Designing a minibinder against GrpE

The target is protein GrpE from Candidatus Woesebacteria, possibly just one domain of it.

Target sequence: MPKRKQKPDQEALILKNQLARALADYDNLSKRVERENAEMHIRVTARVVRQLLPVFDMVSDTQRHLKDAGLAMAMAQLIESLKALGIEQIKAEPGMAFDEALHEAVDSVDDEKRKAGEIVSVALSGWKFVEGPVIRHAKVVVRR

The starting binder is an 84-residue design with two helices: GDDDDDDDDDDDEEDEILLERFIRKLQKIAKKIRKALRKIEEMLDDAEDDDEDEELEDLLERLKKLLQKALKQLQRVIKELARR

This is the structural model for those sequences.
Amino acid sequence: MPKRKQKPDQEALILKNQLARALADYDNLSKRVERENAEMHIRVTARVVRQLLPVFDMVSDTQRHLKDAGLAMAMAQLIESLKALGIEQIKAEPGMAFDEALHEAVDSVDDEKRKAGEIVSVALSGWKFVEGPVIRHAKVVVRR
Amino acid sequence: GDDDDDDDDDDDEEDEILLERFIRKLQKIAKKIRKALRKIEEMLDDAEDDDEDEELEDLLERLKKLLQKALKQLQRVIKELARR
């Protein structure tokens, strides 16, 4: 008379433990993949934006020569597509306080209309992730 | 027999969806660059007909070259991502 086998209960317990281990490994891998994907997203997005910055700089610098409304709309649509990647233009205007986290001072001047440490002019636009690092600081001239 | 260690469909599907969505956003940017390039070519044709502003023509040619370079680099990035 063969011995009674408890193999089905042991197999179920073994499978349950294997499943629990696999689920834990999957969860850890999933968290690592999410982190790596977020880091890749930031790196790739910044690379793409940096390729387009000379275009935006040129359009902004010479806008009196580039008065075509169709080109302006095409540029705005391109910028909107970039914003879908989670970026925004850094706020920098004359009269705003200089913020080292967002702005890079490339020159300083005396200006009776400004307080010391205020932005006098914007030399180059800056770009950052909405919730993330700066891609390029806004380059500004500050009041001495 | 064959042991399936993991159900790759769930894990791979989520990763593929996120990566594919990101690639599609990059492709939309490439499409917008091509649209801007077509507009610049139109403006260059118009500027040649008027022959009044050589500085504008020079700026448009430089802008075109910058966009072409950006498009080439973006297409390379998209191709690199698609290989993963």
């Amino acid at each position: 008379m063969p011995k009674r086998k408890q193999k089905p209960d042991q197999e179920a317990l073994i499978l349950k433990n294997q499943l629990a281990r696999a689920l834990a490994d999957y969860d850890n891998l999933s968290k690592r993949v999410e982190r790596e994907n977020a880091e890749m997203h930031i790196r790739v997005t910044a690379r793409v934006v940096r390729q387009l910055l000379p275009v935006f700089d040129m359009v902004s610098d010479t806008q009196r020569h580039l008065k075509d409304a169709g080109l302006a709309m095409a540029m705005a649509q391109l910028i909107e597509s970039l914003k879908a990647l989670g970026i925004e233009q850094i706020k920098a205007e004359p009269g705003m306080a200089f913020d080292e986290a967002l702005h890079e001072a490339v020159d300083s001047v005396d200006d009776e209309k400004r307080k010391a440490g205020e932005i006098v002019s914007v030399a180059l636009s800056g770009w950052k992730f909405v919730e993330g690092p700066v891609i390029r600081h806004a380059k500004v001239v500050v009041r001495r | 027999g064959d042991d399936d260690d993991d159900d790759d469909d769930d894990d791979d599907e989520e990763d593929e969806i996120l990566l594919e969505r990101f690639i599609r956003k990059l492709q939309k940017i490439a499409k917008k660059i091509r649209k801007a390039l077509r507009k610049i070519e139109e403006m260059l044709d118009d500027a040649e007909d008027d022959d009044e502003d050589e500085e504008l023509e020079d700026l448009l040619e430089r802008l075109k070259k910058l966009l072409q370079k950006a498009l080439k680099q973006l297409q390379r990035v998209i191709k690199e991502l698609a290989r993963r």

The target site is mostly helical, with hydrophobic residues such as Val48, Met58, Leu71 and Leu85 alongside the charged Arg47 and Asp68. All structures and binding effects here come from computation, not measurement.

1. Q: Is predicted binding worse or better with L81R? A: Far worse. Leu81, on the binder's second helix, grazes target Met40 and Val44, and with arginine there the binder cannot be placed reliably. A charge may be unwelcome beside these hydrophobic side chains.

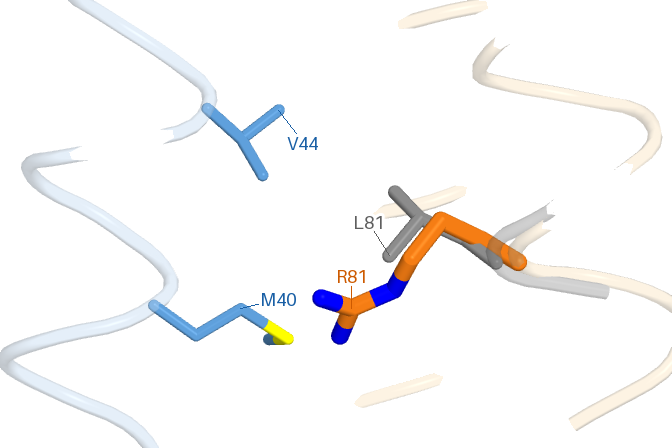
L81R is overlaid on the earlier pose near target Met40 and Val44, with the old side chain gray, the new one orange and target residues blue. Only one of the repeated predictions is pictured each time, with dashes for its possible hydrogen bonds; only those that persist from model to model count as bonds in the text.

2. Q: Is E80M favourable or unfavourable for binding? A: Strongly unfavourable, in the prediction. Glu80, on the binder's second helix, lies just within reach of target Arg47, and the variant has no dependable pose. Methionine plausibly forfeits an attraction between opposite charges.

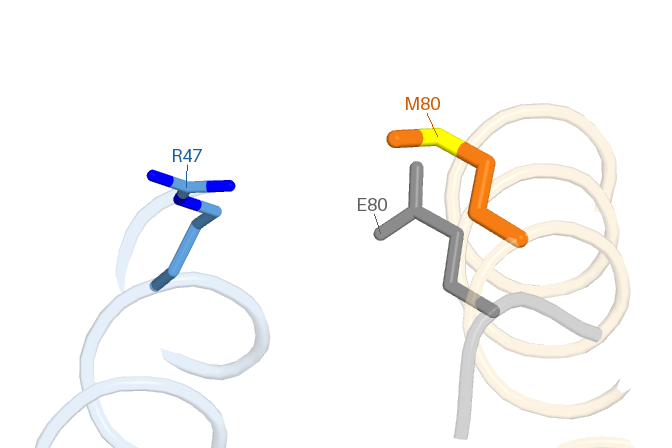
E80M is shown beside target Arg47.

3. Q: True or false: compared with the best design so far, K39H with D53Q changes binding very little. A: False; predicted binding deteriorates sharply. Lys39, on the binder's first helix, forms a salt bridge with target Asp68 and rests against Gly70 and Leu71, while Asp53 in the binder's loop has no lasting contact. The variant's placement is uncertain. Shorter, mostly neutral histidine would struggle to keep that bridge, but either substitution could be responsible.

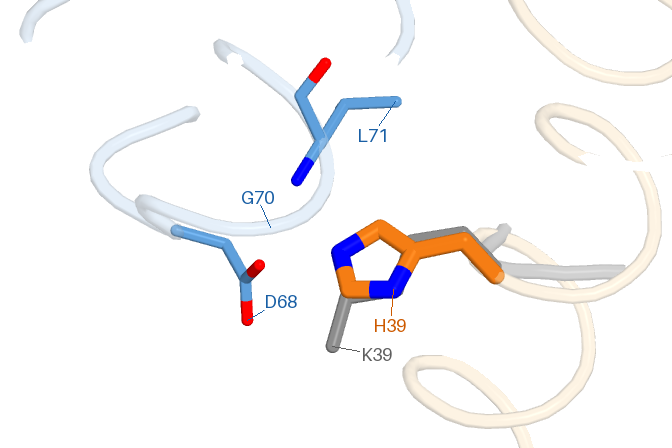
K39H is overlaid on the earlier pose near target Asp68, Gly70 and Leu71.

4. Q: Is D11S likely to make the binder stickier toward the target? A: No, predicted binding is about the same. Neither aspartate nor serine holds a target contact from this spot early in the binder's first helix. The starting sequence remains the best design so far.

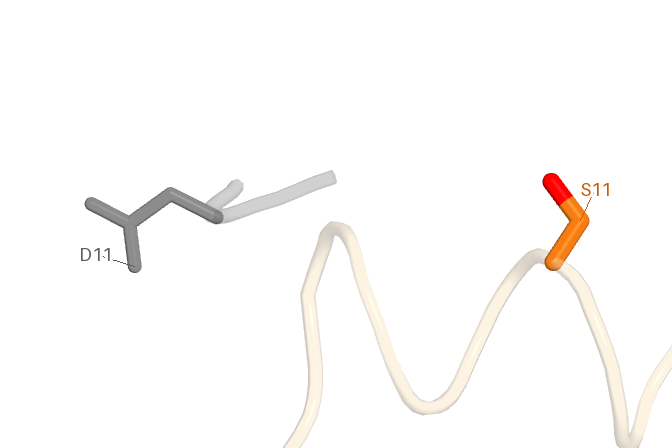
D11S is shown with the old binder overlaid on the new pose and no target residue close enough to draw.

5. Q: Is predicted binding worse or better with K32Q and L59M? A: Better. On the binder's first helix, Gln32 lies against target Gln77 and Leu78, as lysine did. On the second, Leu59 sits against target Thr62 and His65, whereas Met59 only brushes those two and Met58. Removing a charge beside Leu78 may help, as may methionine's flexibility, but the effects cannot be separated. Both substitutions are carried forward.

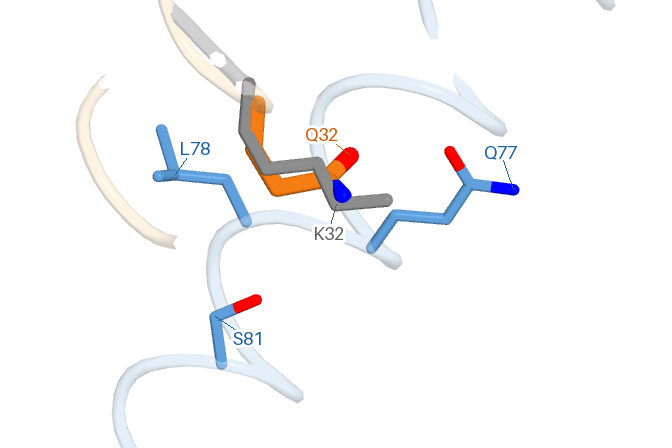
K32Q is shown with target Gln77, Leu78 and Ser81.

6. Q: Is I29T with K35R favourable or unfavourable for binding? A: Neither; the prediction looks neutral. Both sit on the binder's first helix. Ile29 packs against target Ser81, Leu82 and Leu85, while Thr29 instead hydrogen-bonds to Ser81. Arg35, like the lysine it replaces, grazes target Gln77, and binder Leu66 loses contact with target Val55. The hydrogen bond may offset the lost packing. Neither substitution is kept.

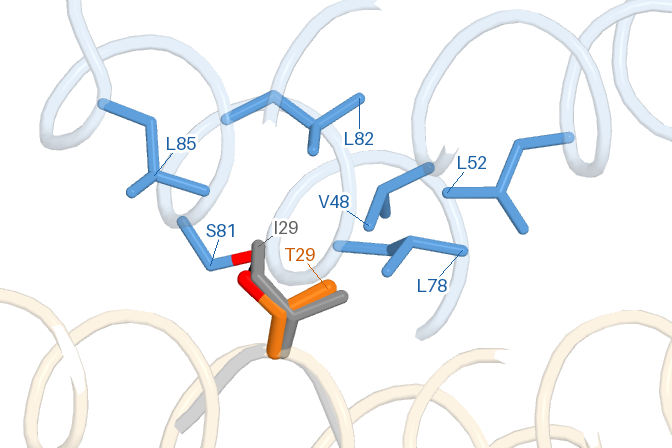
I29T is shown among target Val48, Leu52, Leu78, Ser81, Leu82 and Leu85.

7. Q: True or false: D7P changes binding very little. A: True, as predicted. This binder loop position has no persistent target contact with either residue, which may be why rigid proline is tolerated. Binder Leu66 again parts from target Val55, and the substitution is not kept.

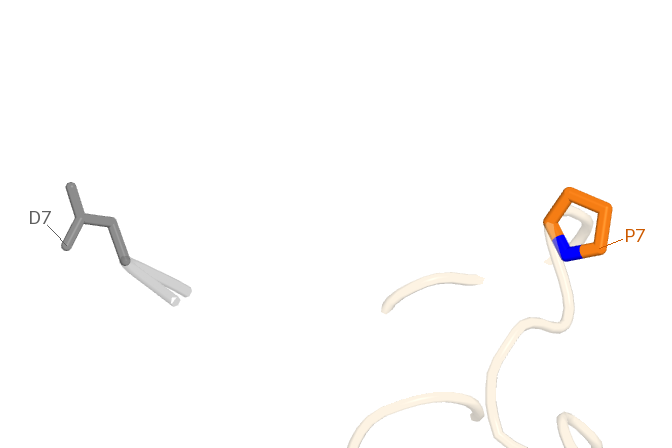
D7P is shown with the old binder overlaid on the new pose and no target residue in drawing range.

8. Q: Are E55A and L60V likely to make the binder stickier? A: No, it is predicted to be far less sticky. On the binder's second helix, Glu55 has no stable contact in the best design so far, and Leu60 only skims target Leu66. The variant cannot be positioned reliably, and such sparse contacts do not explain so large a loss.

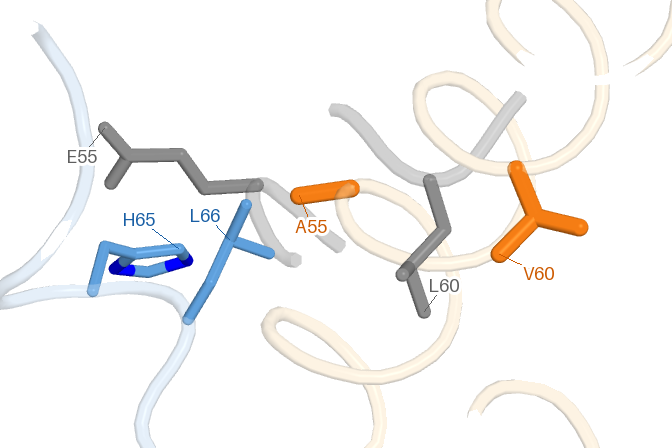
L60V and E55A are overlaid on the earlier pose near target His65 and Leu66.

9. Q: Is modelled binding worse or better with L56Q and L67F? A: Worse. On the binder's second helix, Gln56 keeps leucine's contact with target Leu66. Phe67 retains target Val55 and also reaches Val59 and Met75. However, binder Leu63 and Leu66 lose target Val55, and binder Ala70 loses target Gln51. The bulky ring may prop its neighbours away, though the polar glutamine could also contribute.

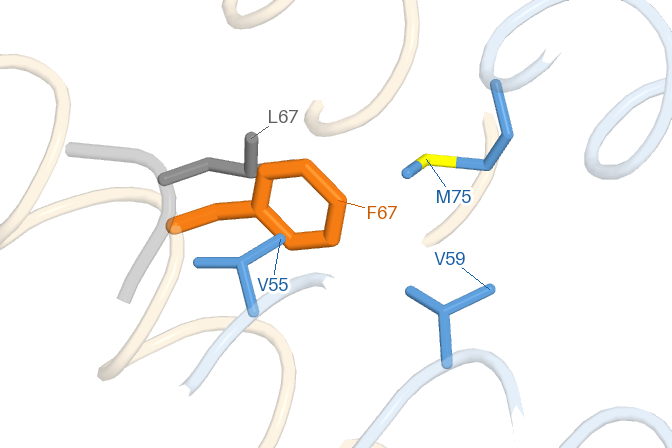
L67F is shown with target Val55, Val59 and Met75.

10. Q: Is K39M with L74M favourable or unfavourable for binding? A: It is predicted to be strongly unfavourable. Beforehand, binder Lys39 pairs with target Asp68 and touches Gly70, while Leu74 on the second helix meets target Val48. The variant has no trustworthy pose. Methionine cannot form the salt bridge, a plausible cause that also fits variant 3, although neither variant changes Lys39 alone.

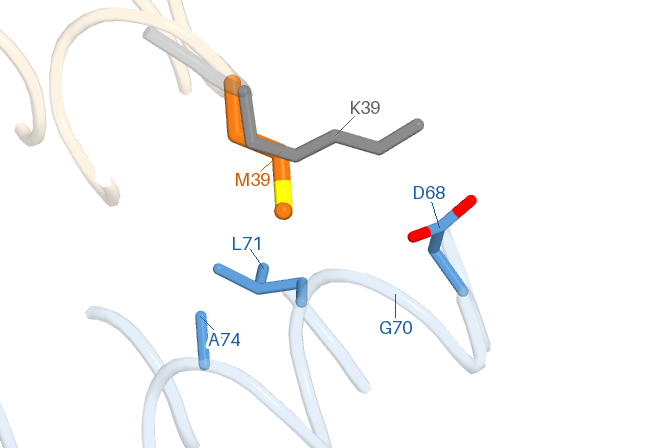
K39M is shown with target Asp68, Gly70, Leu71 and Ala74.

11. Q: True or false: D15W with E80F changes binding very little. A: False; computed binding deteriorates greatly. On the binder's first helix, Asp15 grazes target Val33 and Asn37, and Trp15 touches Asn37 and Met40 just as lightly. Binder Glu80 has a salt bridge to target Arg47 in the best design so far, but Phe80 holds no contact, although binder Val77 gains target Val44. Together with E80M, this suggests that the negative charge matters, without ruling out harm from tryptophan.

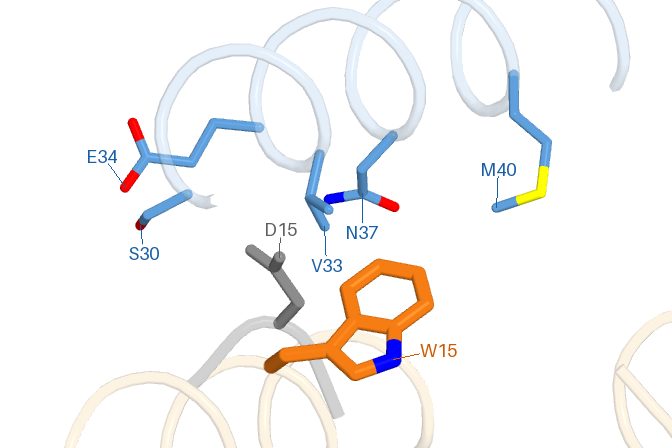
D15W is shown with target Ser30, Val33, Glu34, Asn37 and Met40.

12. Q: Is D53Y likely to make the binder stickier? A: No, it is expected to be far less sticky. Binder Asp53 makes no lasting target contact, yet tyrosine leaves the pose unresolved, so contacts offer no explanation. Aspartate may help shape the loop leading into the second helix, which could also bear on variant 3.

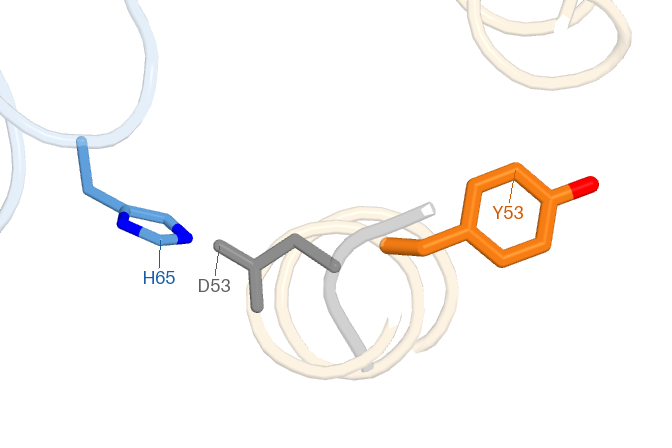
D53Y is overlaid on the earlier pose near target His65.

13. Q: Is predicted binding worse or better with K28L and L74I? A: Neither; it is roughly unchanged. Position 28 on the binder's first helix skims target Ser81 with either side chain. Binder Ile74 meets target Val48 as leucine did, consistent with their similar size and hydrophobicity. Binder Ile29 loses contact with Ser81. The pair is not kept.

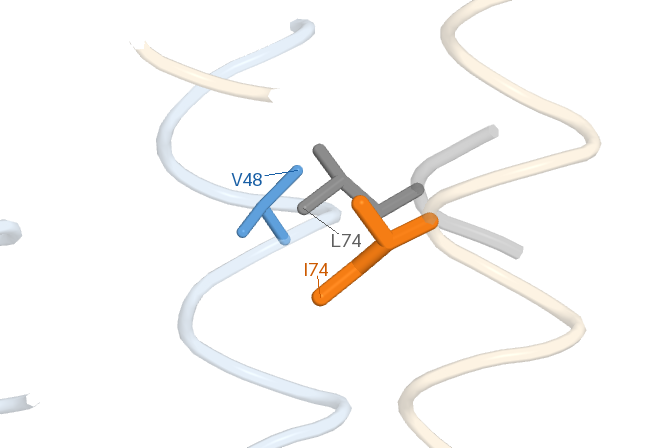
L74I is shown beside target Val48.

14. Q: Is A36V with K69R favourable or unfavourable for binding? A: Strongly favourable, by prediction. On the binder's first helix, Ala36 scarcely reaches target Ala74 and Met75, whereas Val36 nestles against both. On the second, Arg69 gives up lysine's faint contact with target Gln51. Binder Phe22 and Met59 gain packing against target Met40 and Met58 respectively, while binder Leu66 and Ala70 lose target Val55 and Gln51. Valine may fill a hydrophobic gap, but it is not tested alone, so the gain belongs to the pair. Both are carried forward.

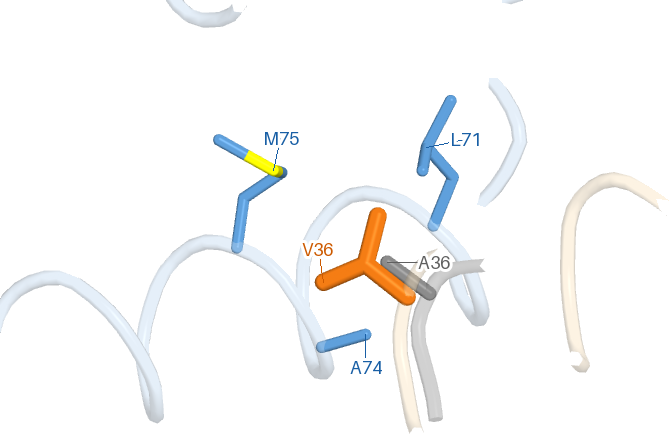
A36V is shown with target Leu71, Ala74 and Met75.

15. Q: True or false: compared with the best design so far, I40V changes binding very little. A: False; predicted binding improves. Ile40, on the binder's first helix, presses against target Leu71, which the smaller valine only brushes. Elsewhere, binder Asp11 gains a hydrogen bond to target Tyr26, and binder Met59 gains packing against target Asp61 and His65. Trimming the side chain may let the binder settle better along the site. I40V is kept.

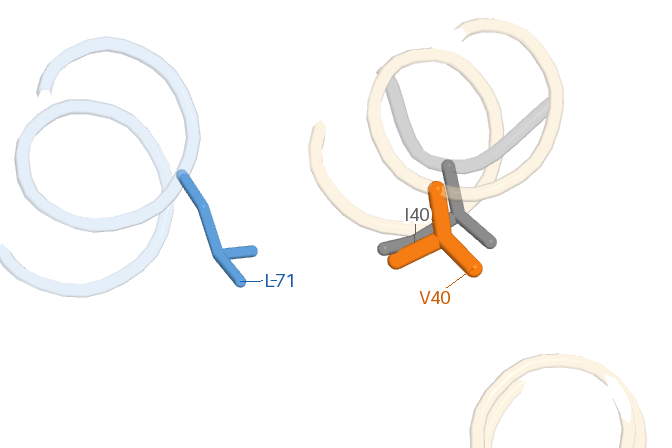
I40V is shown beside target Leu71.

16. Q: Is K28V likely to make the binder stickier? A: No, modelled binding is about the same. Valine, like lysine, only grazes target Ser81, although binder Val36 gains contact with target Leu78. As with K28L, this first-helix position seems peripheral, and the substitution is not kept.

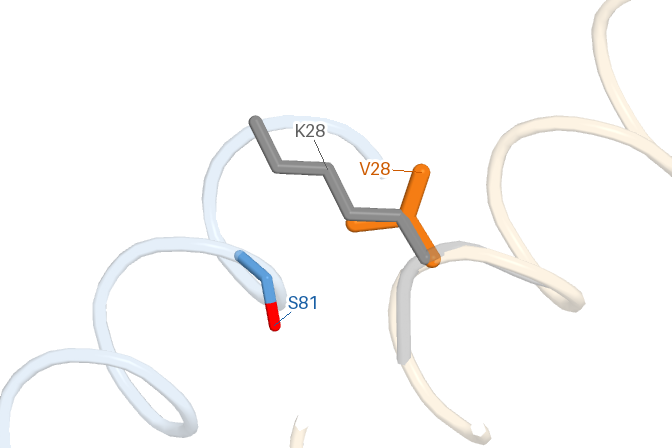
K28V is shown beside target Ser81.

The best design overall carries K32Q, A36V, I40V, L59M and K69R. It is predicted to bind far better than the start, with a confidently modelled interface.

Final sequence: GDDDDDDDDDDDEEDEILLERFIRKLQKIAKQIRKVLRKVEEMLDDAEDDDEDEELEDMLERLKKLLQRALKQLQRVIKELARR

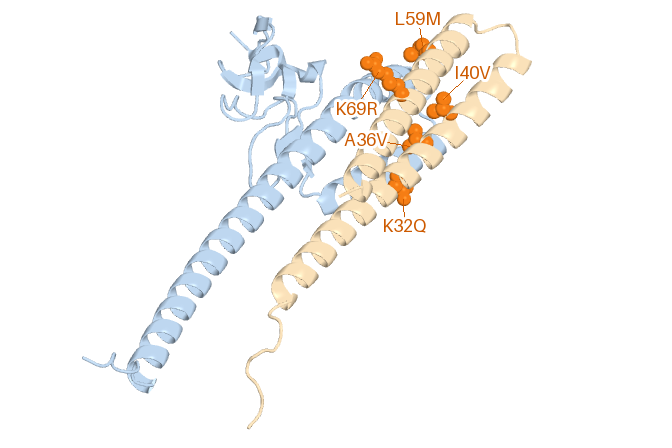
The final complex shows the target in pale blue and the binder in pale orange, with side chains that differ from the start as orange spheres.

The predictions favour a long hydrophobic face across both binder helices. On the first, Phe22, Leu26 and Ile29 gather around target Leu85, and binder Ile33 meets target Leu52 and Leu78. On the second, Leu63, Leu66, Leu67 and Leu74 cover the target from Val48 to Val59. Fit seems to count for more than bulk: valine is favoured over isoleucine at binder position 40, Val36 in company with Arg69, and Met59 in company with Gln32.

They also favour keeping binder Lys39 opposite target Asp68, binder Glu80 opposite target Arg47, a hydrophobic Leu81 by target Val44, and Asp53 in the binder's loop. The changes to avoid are arginine at 81, a nonpolar residue at 80 and tyrosine at 53. Paired substitutions add weaker warnings against removing the charge at 39, and against L56Q with L67F or E55A with L60V.